The site on the Shewanella transcriptional regulator VspR poses a problem of mixed chemistry. Its largely helical surface carries lysines and arginines alongside glutamines, leucines and aromatic rings, so a minibinder must cover nonpolar groups while accommodating charged and polar ones that are costly to strip of water.

Target sequence: MTNETISLNQKLRKLLMQVEEGSIGRKQLIELAGNQFNLSKIQAQRLVARNIHALTTKDLIVATGKINARVYQITPELRAILQSNEYEITTKTHDKKDVSSNELITEETKTSTELKMLLGEIQAYQDYLNQFPQQNKTILSLLNKTRDHATDLYGRLSAIKKIIKASDIEDNITC

Starting binder sequence: SREDLLEELFEAFFFFDDKFNEFVRTLPLEFDENGMMKFNDEEREKWNKFIEAARKYQSKLIEYQQ

The 66-residue binder has two helices joined by a loop. Helix 1 runs from target K41 and I67, past R46 and H53, to K116 and Y154, while the loop and helix 2 meet the target around L119, I122 and Q123. All structures here are predicted, and every binding outcome is computed from their interfaces rather than measured. Each variant is made from the incumbent, the best design so far, and compared with it. Mutations always refer to binder residues.

F14→Q gives a poorer predicted binder than the starting design. In helix 1, F14 lies against target R46, A49, R50 and H53, whereas the glutamine variant cannot be placed reliably on the target. A polar amide is probably a weak substitute for a ring covering that patch.

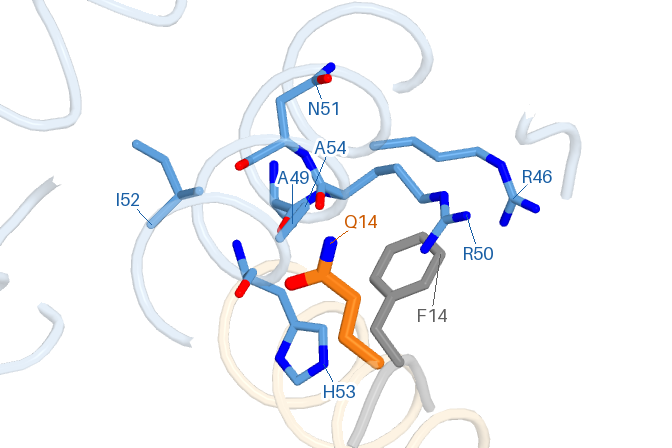
F14→Q laid onto the earlier design's pose, with the old side chain gray, the new one orange and target residues, including R46, A49, R50 and H53, blue. In every panel, a dashed line is a polar contact in that particular model; only those that persist from model to model count as bonds in the text.

F16→W yields a better predicted binder and becomes the incumbent. F16 in helix 1 has no consistent target partner, but the larger indole reaches target K116, plausibly covering the lysine's hydrocarbon stem. Binder F50 also meets that lysine and binder D18 gains a hydrogen bond to target H53, although binder V24 loses its backbone hydrogen bond with target Y154.

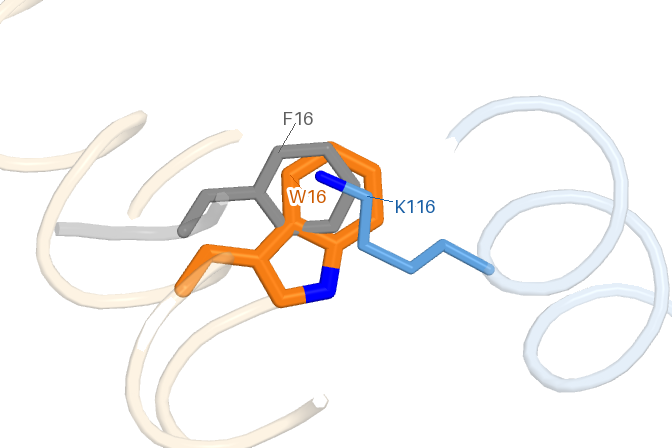
F16→W beside target K116.

With F31→R, the design is a poorer predicted binder. The loop phenylalanine rests against target R147, and no dependable binding arrangement emerges once it is replaced. Arginine would both remove the ring and bring like charges together.

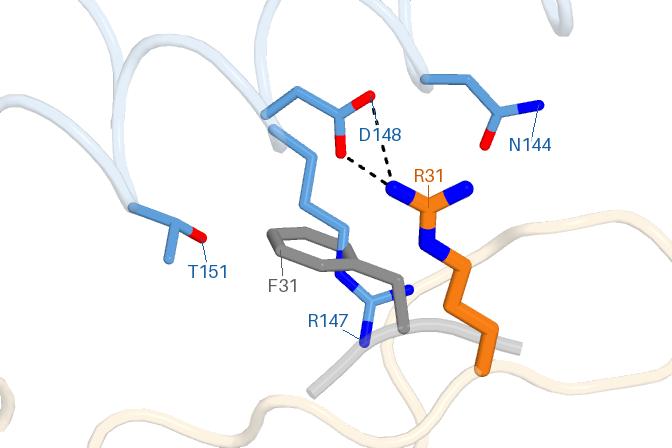
F31→R with target N144, R147, D148 and T151.

E3→I + F20→L is a poorer predicted binder. In the incumbent's helix 1, E3 forms a salt bridge with target K41, and F20 sits among target S112, L115, K116, L119 and L157. The variant's placement is uncertain, and the lost charge, the smaller hydrophobic side chain or both could be responsible.

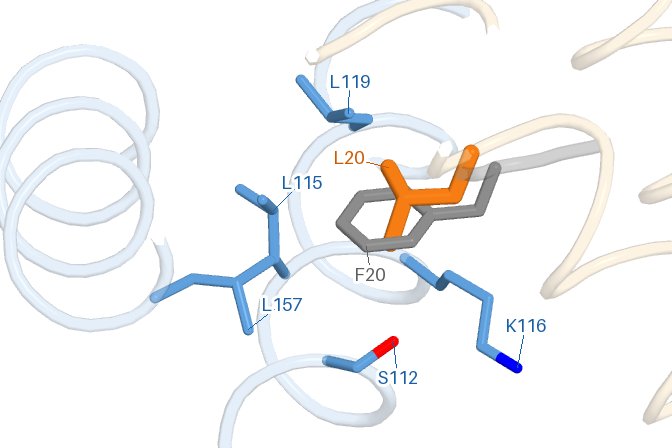
F20→L among target S112, L115, K116, L119 and L157.

I51→Y produces a poorer predicted binder. I51 in helix 2 leans on target Q123, and the tyrosine variant has no well-defined position on the target. The longer, rigid ring may not fit the space that isoleucine occupies.

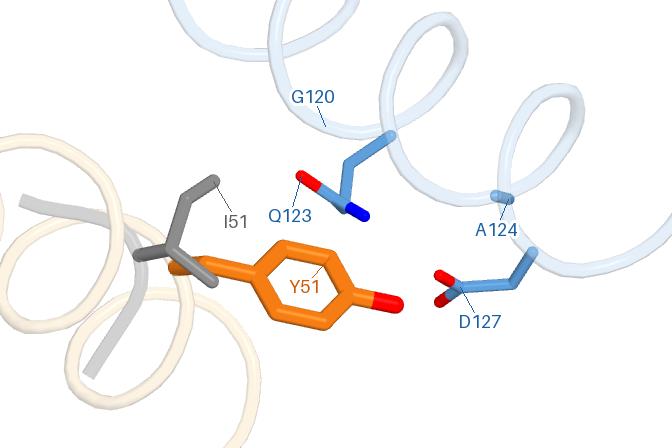
I51→Y near target G120, Q123, A124 and D127.

F13→Y is a comparable predicted binder and is not carried forward. F13 in helix 1 only grazes target K116, while tyrosine hydrogen-bonds to it. Binder L6 and E7 gain contacts with target I42 and Q45, respectively, and binder F20 loses target S112. The new hydrogen bonds may do little more than replace those made with water.

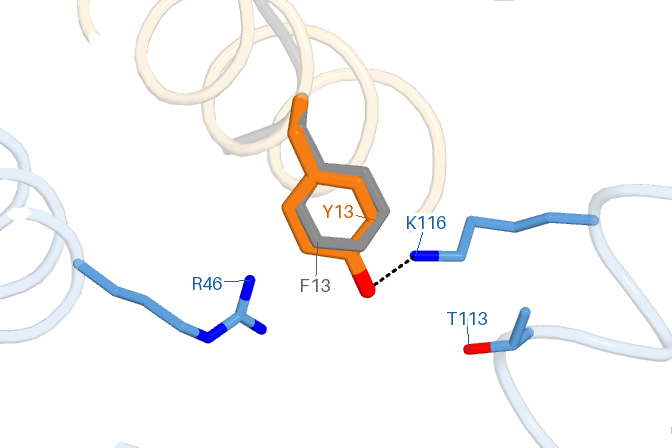
F13→Y with target R46, T113 and K116.

The pair E11→D + W47→F makes a poorer predicted binder. Binder E11 in helix 1 forms a salt bridge with target R70, and binder W47 in helix 2 covers target L119 and Q123, hydrogen-bonding to the latter. No reliable complex is modelled for the variant. Aspartate has less reach, and phenylalanine is smaller and lacks the indole NH, but the two effects cannot be separated.

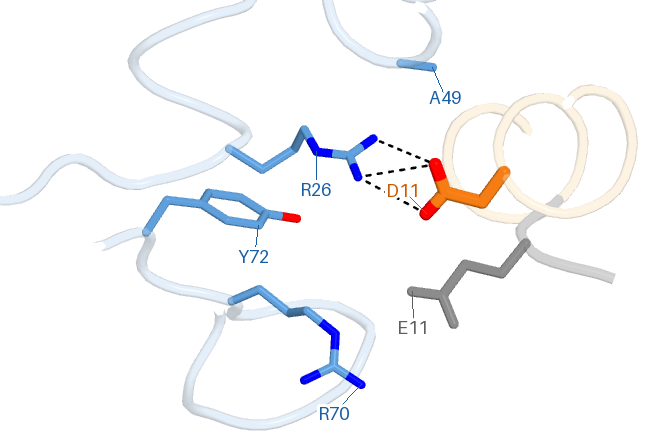
E11→D with target R26, A49, R70 and Y72.

D18→L + F20→W is a far poorer predicted binder. In helix 1, D18 hydrogen-bonds to target H53 and F20 occupies the pocket around target L115 and L119, but the variant finds no clear docking position. Leucine cannot make that hydrogen bond and tryptophan may crowd the pocket, so either mutation could contribute.

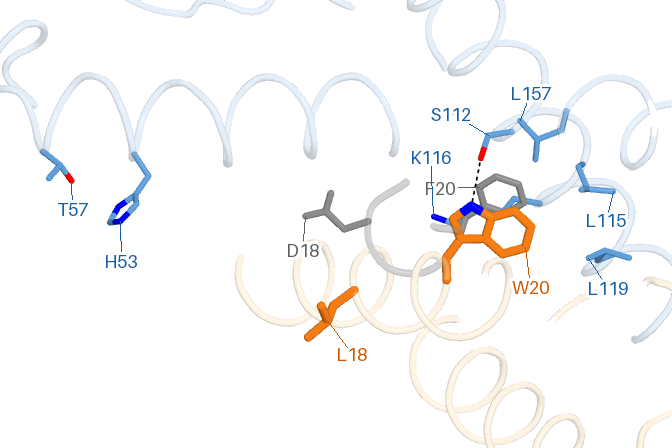
D18→L + F20→W with target residues including H53, L115, K116, L119 and L157.

F13→E gives a far better predicted binder and joins W16 in the incumbent. A ring that merely brushes target K116 gives way to a carboxylate that forms a salt bridge with target R46. Binder L6 and E7 gain contacts with target I42 and Q45, and binder V24 recovers its backbone hydrogen bond with target Y154. Since tyrosine brings the same L6 and E7 contacts without benefit, the charge pair is the likelier explanation.

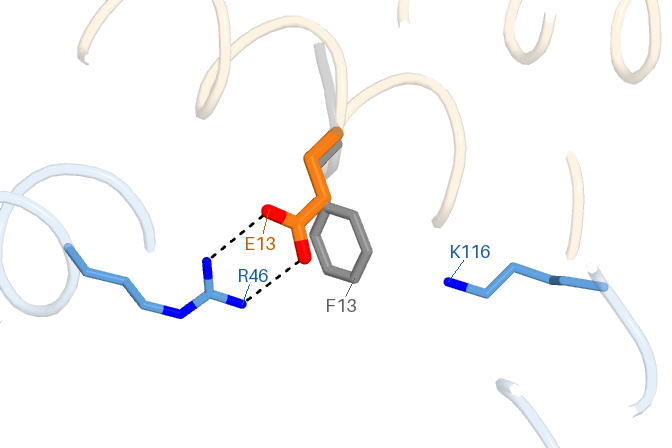
F13→E with target R46 and K116.

Combining L6→Y + E13→L results in a far poorer predicted binder. Binder L6, early in helix 1, lies against target I42 and Q45, and binder E13 pairs with target R46. The variant cannot be positioned with confidence. Losing the salt bridge is a plausible cause, though a bulky tyrosine at position 6 may add its own penalty.

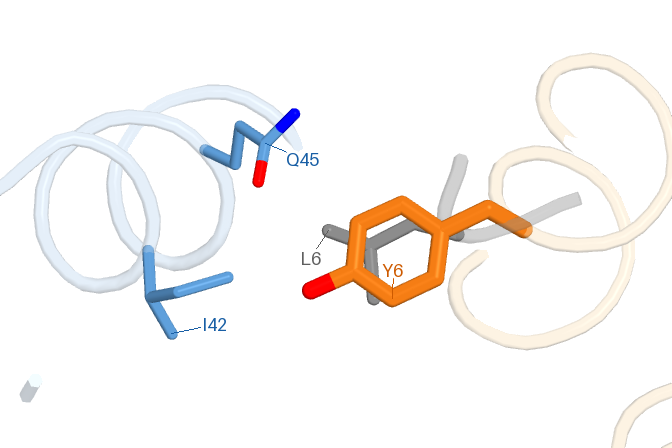
L6→Y beside target I42 and Q45.

E8→K is a far poorer predicted binder. E8 in helix 1 contacts target I67, which the lysine scarcely reaches. Nearby, binder D4 loses its salt bridge with target R26 and its contacts with target I67 and N68. Reversing a charge near this basic region appears to unsettle the start of the helix.

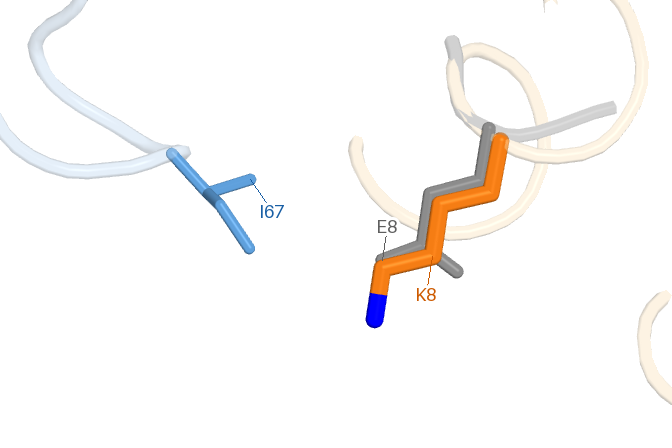
E8→K beside target I67.

F15→E leaves an essentially equivalent predicted binder, so the incumbent stands. Both side chains only skim target H53 from helix 1, and binder L27 and L29 lose their interactions with target Y154. This glutamate gains no salt bridge, suggesting that added negative charge needs a partner to be useful.

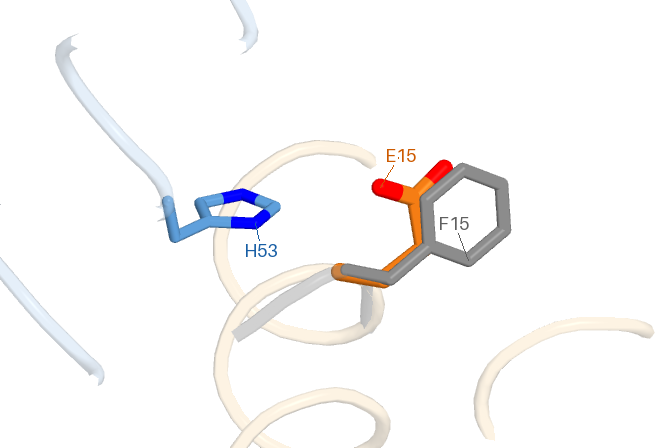
F15→E beside target H53.

F10→L + V24→W makes a better predicted binder, and both helix 1 mutations are carried forward. L10 keeps the phenylalanine's contacts with target Q45, R46 and A49. Where V24 meets only target Y154, W24 spreads across Y154, L157, S158 and K161. In the binder's loop, L27 trades its backbone hydrogen bond with target Y154 for packing against that residue and L115, and P28 gains target T151. Binder F14 and L29 lose target R46 and L119, respectively. The indole's wider coverage is an attractive explanation, but neither mutation is tested alone.

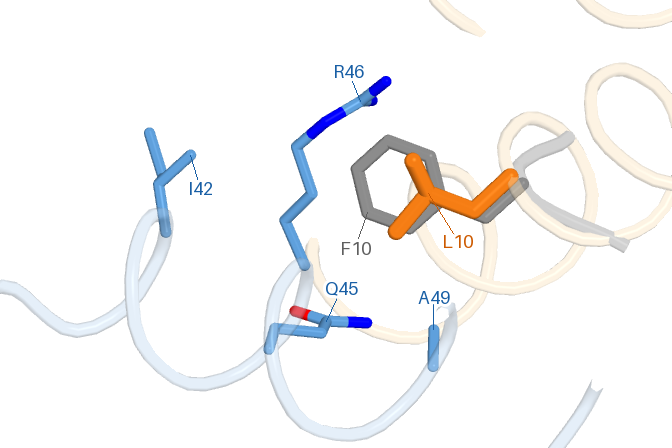
F10→L with target I42, Q45, R46 and A49.

With F14→K, the variant is a poorer predicted binder. The ring's contacts with target A49, R50 and H53 disappear, and lysine finds no lasting partner. Binder E3 and D4 also lose their salt bridges with target K41 and R26. A positive charge is probably unwelcome so close to the target's arginines.

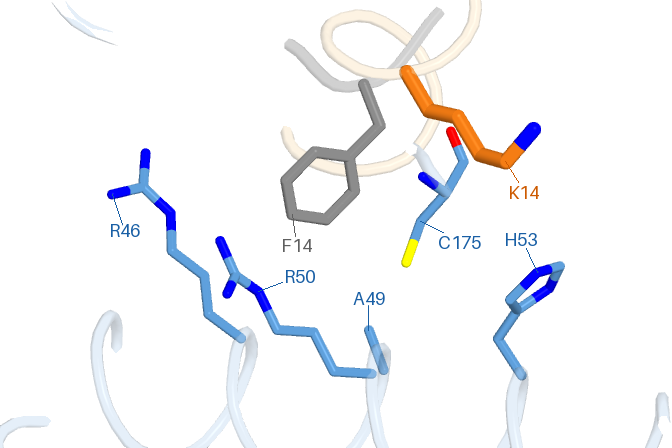
F14→K with target residues including R46, A49, R50 and H53.

F14→I yields a poorer predicted binder. Isoleucine retains target A49, R50 and H53, while contacts shift earlier in the helix: binder D4 and E7 gain hydrogen bonds with target N68, for example, but D4 loses its salt bridge with target R26. These exchanges do not clearly explain the result. A flat ring may simply fit the patch more closely than a branched chain.

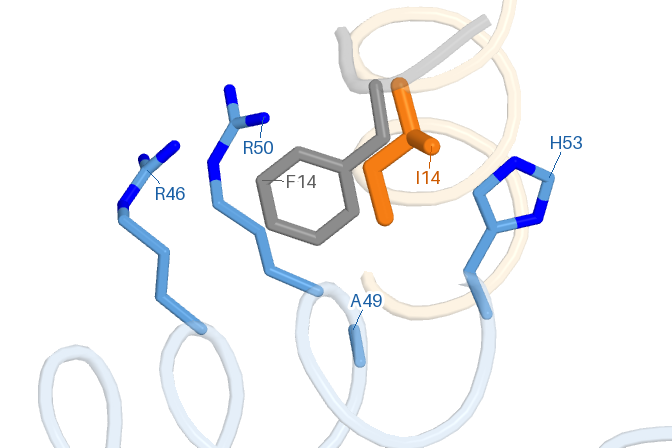
F14→I with target R46, A49, R50 and H53.

W24→V + M37→L is a far poorer predicted binder. Valine gives up the indole's contacts with target Y154, L157, S158 and K161, and leucine in the loop hardly reaches target Q126, which methionine contacts. Binder L27 regains its backbone hydrogen bond with target Y154 but loses target L115, and binder P28 loses target T151. The result fits an important role for W24, although M37→L may share responsibility.

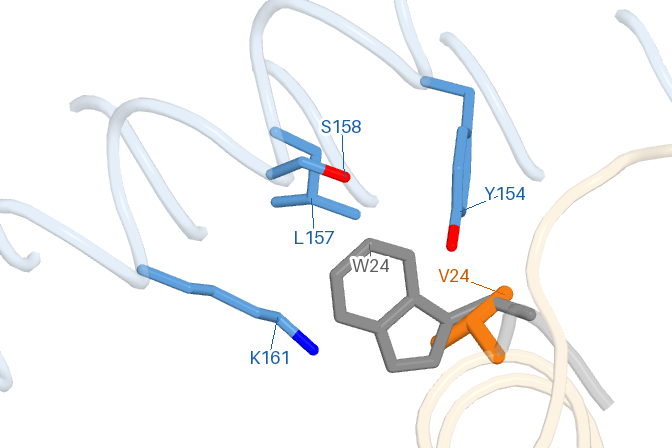
W24→V with target Y154, L157, S158 and K161.

The best design overall carries F10→L + F13→E + F16→W + V24→W. It is a far better predicted binder than the starting design, and its interface is modelled with confidence.

Final binder sequence: SREDLLEELLEAEFFWDDKFNEFWRTLPLEFDENGMMKFNDEEREKWNKFIEAARKYQSKLIEYQQ

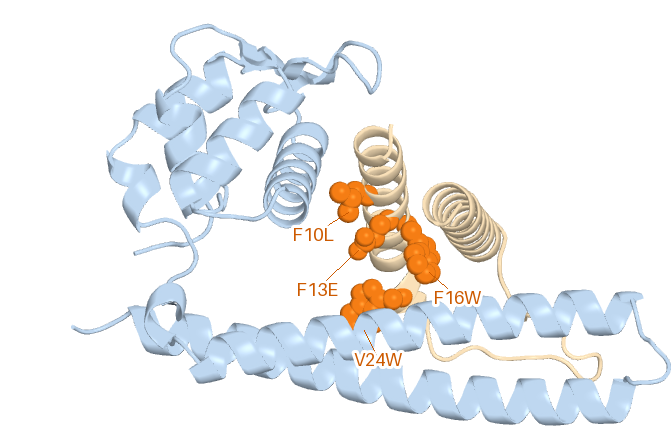
The final complex, with the target pale blue, the binder pale orange and side chains that differ from the start shown as orange spheres.

For this target, the predictions favor acidic side chains along helix 1 that each reach a basic partner. Binder E3 pairs with target K41, D4 and E7 with target R26, E11 with target R70, E13 with target R46, and D17 with target K116. Of these, only E13 is supported by a single mutation. The predictions also favor aromatic rings at binder position 14, against target A49, R50 and H53, and at position 16, where tryptophan reaches target K116. Evidence from paired mutations supports binder W24 over the target's Y154 helix, F20 in the pocket by target L115 and L119, and W47 against target Q123, while leucine suffices at position 10.

The predictions disfavor positive charge at binder positions 8, 14 and 31, glutamine or isoleucine in place of F14, and tyrosine in place of I51. An extra hydrogen bond or an unpaired acid need not improve predicted binding, and the favored designs combine well-placed charge pairs with rings that cover nonpolar surface.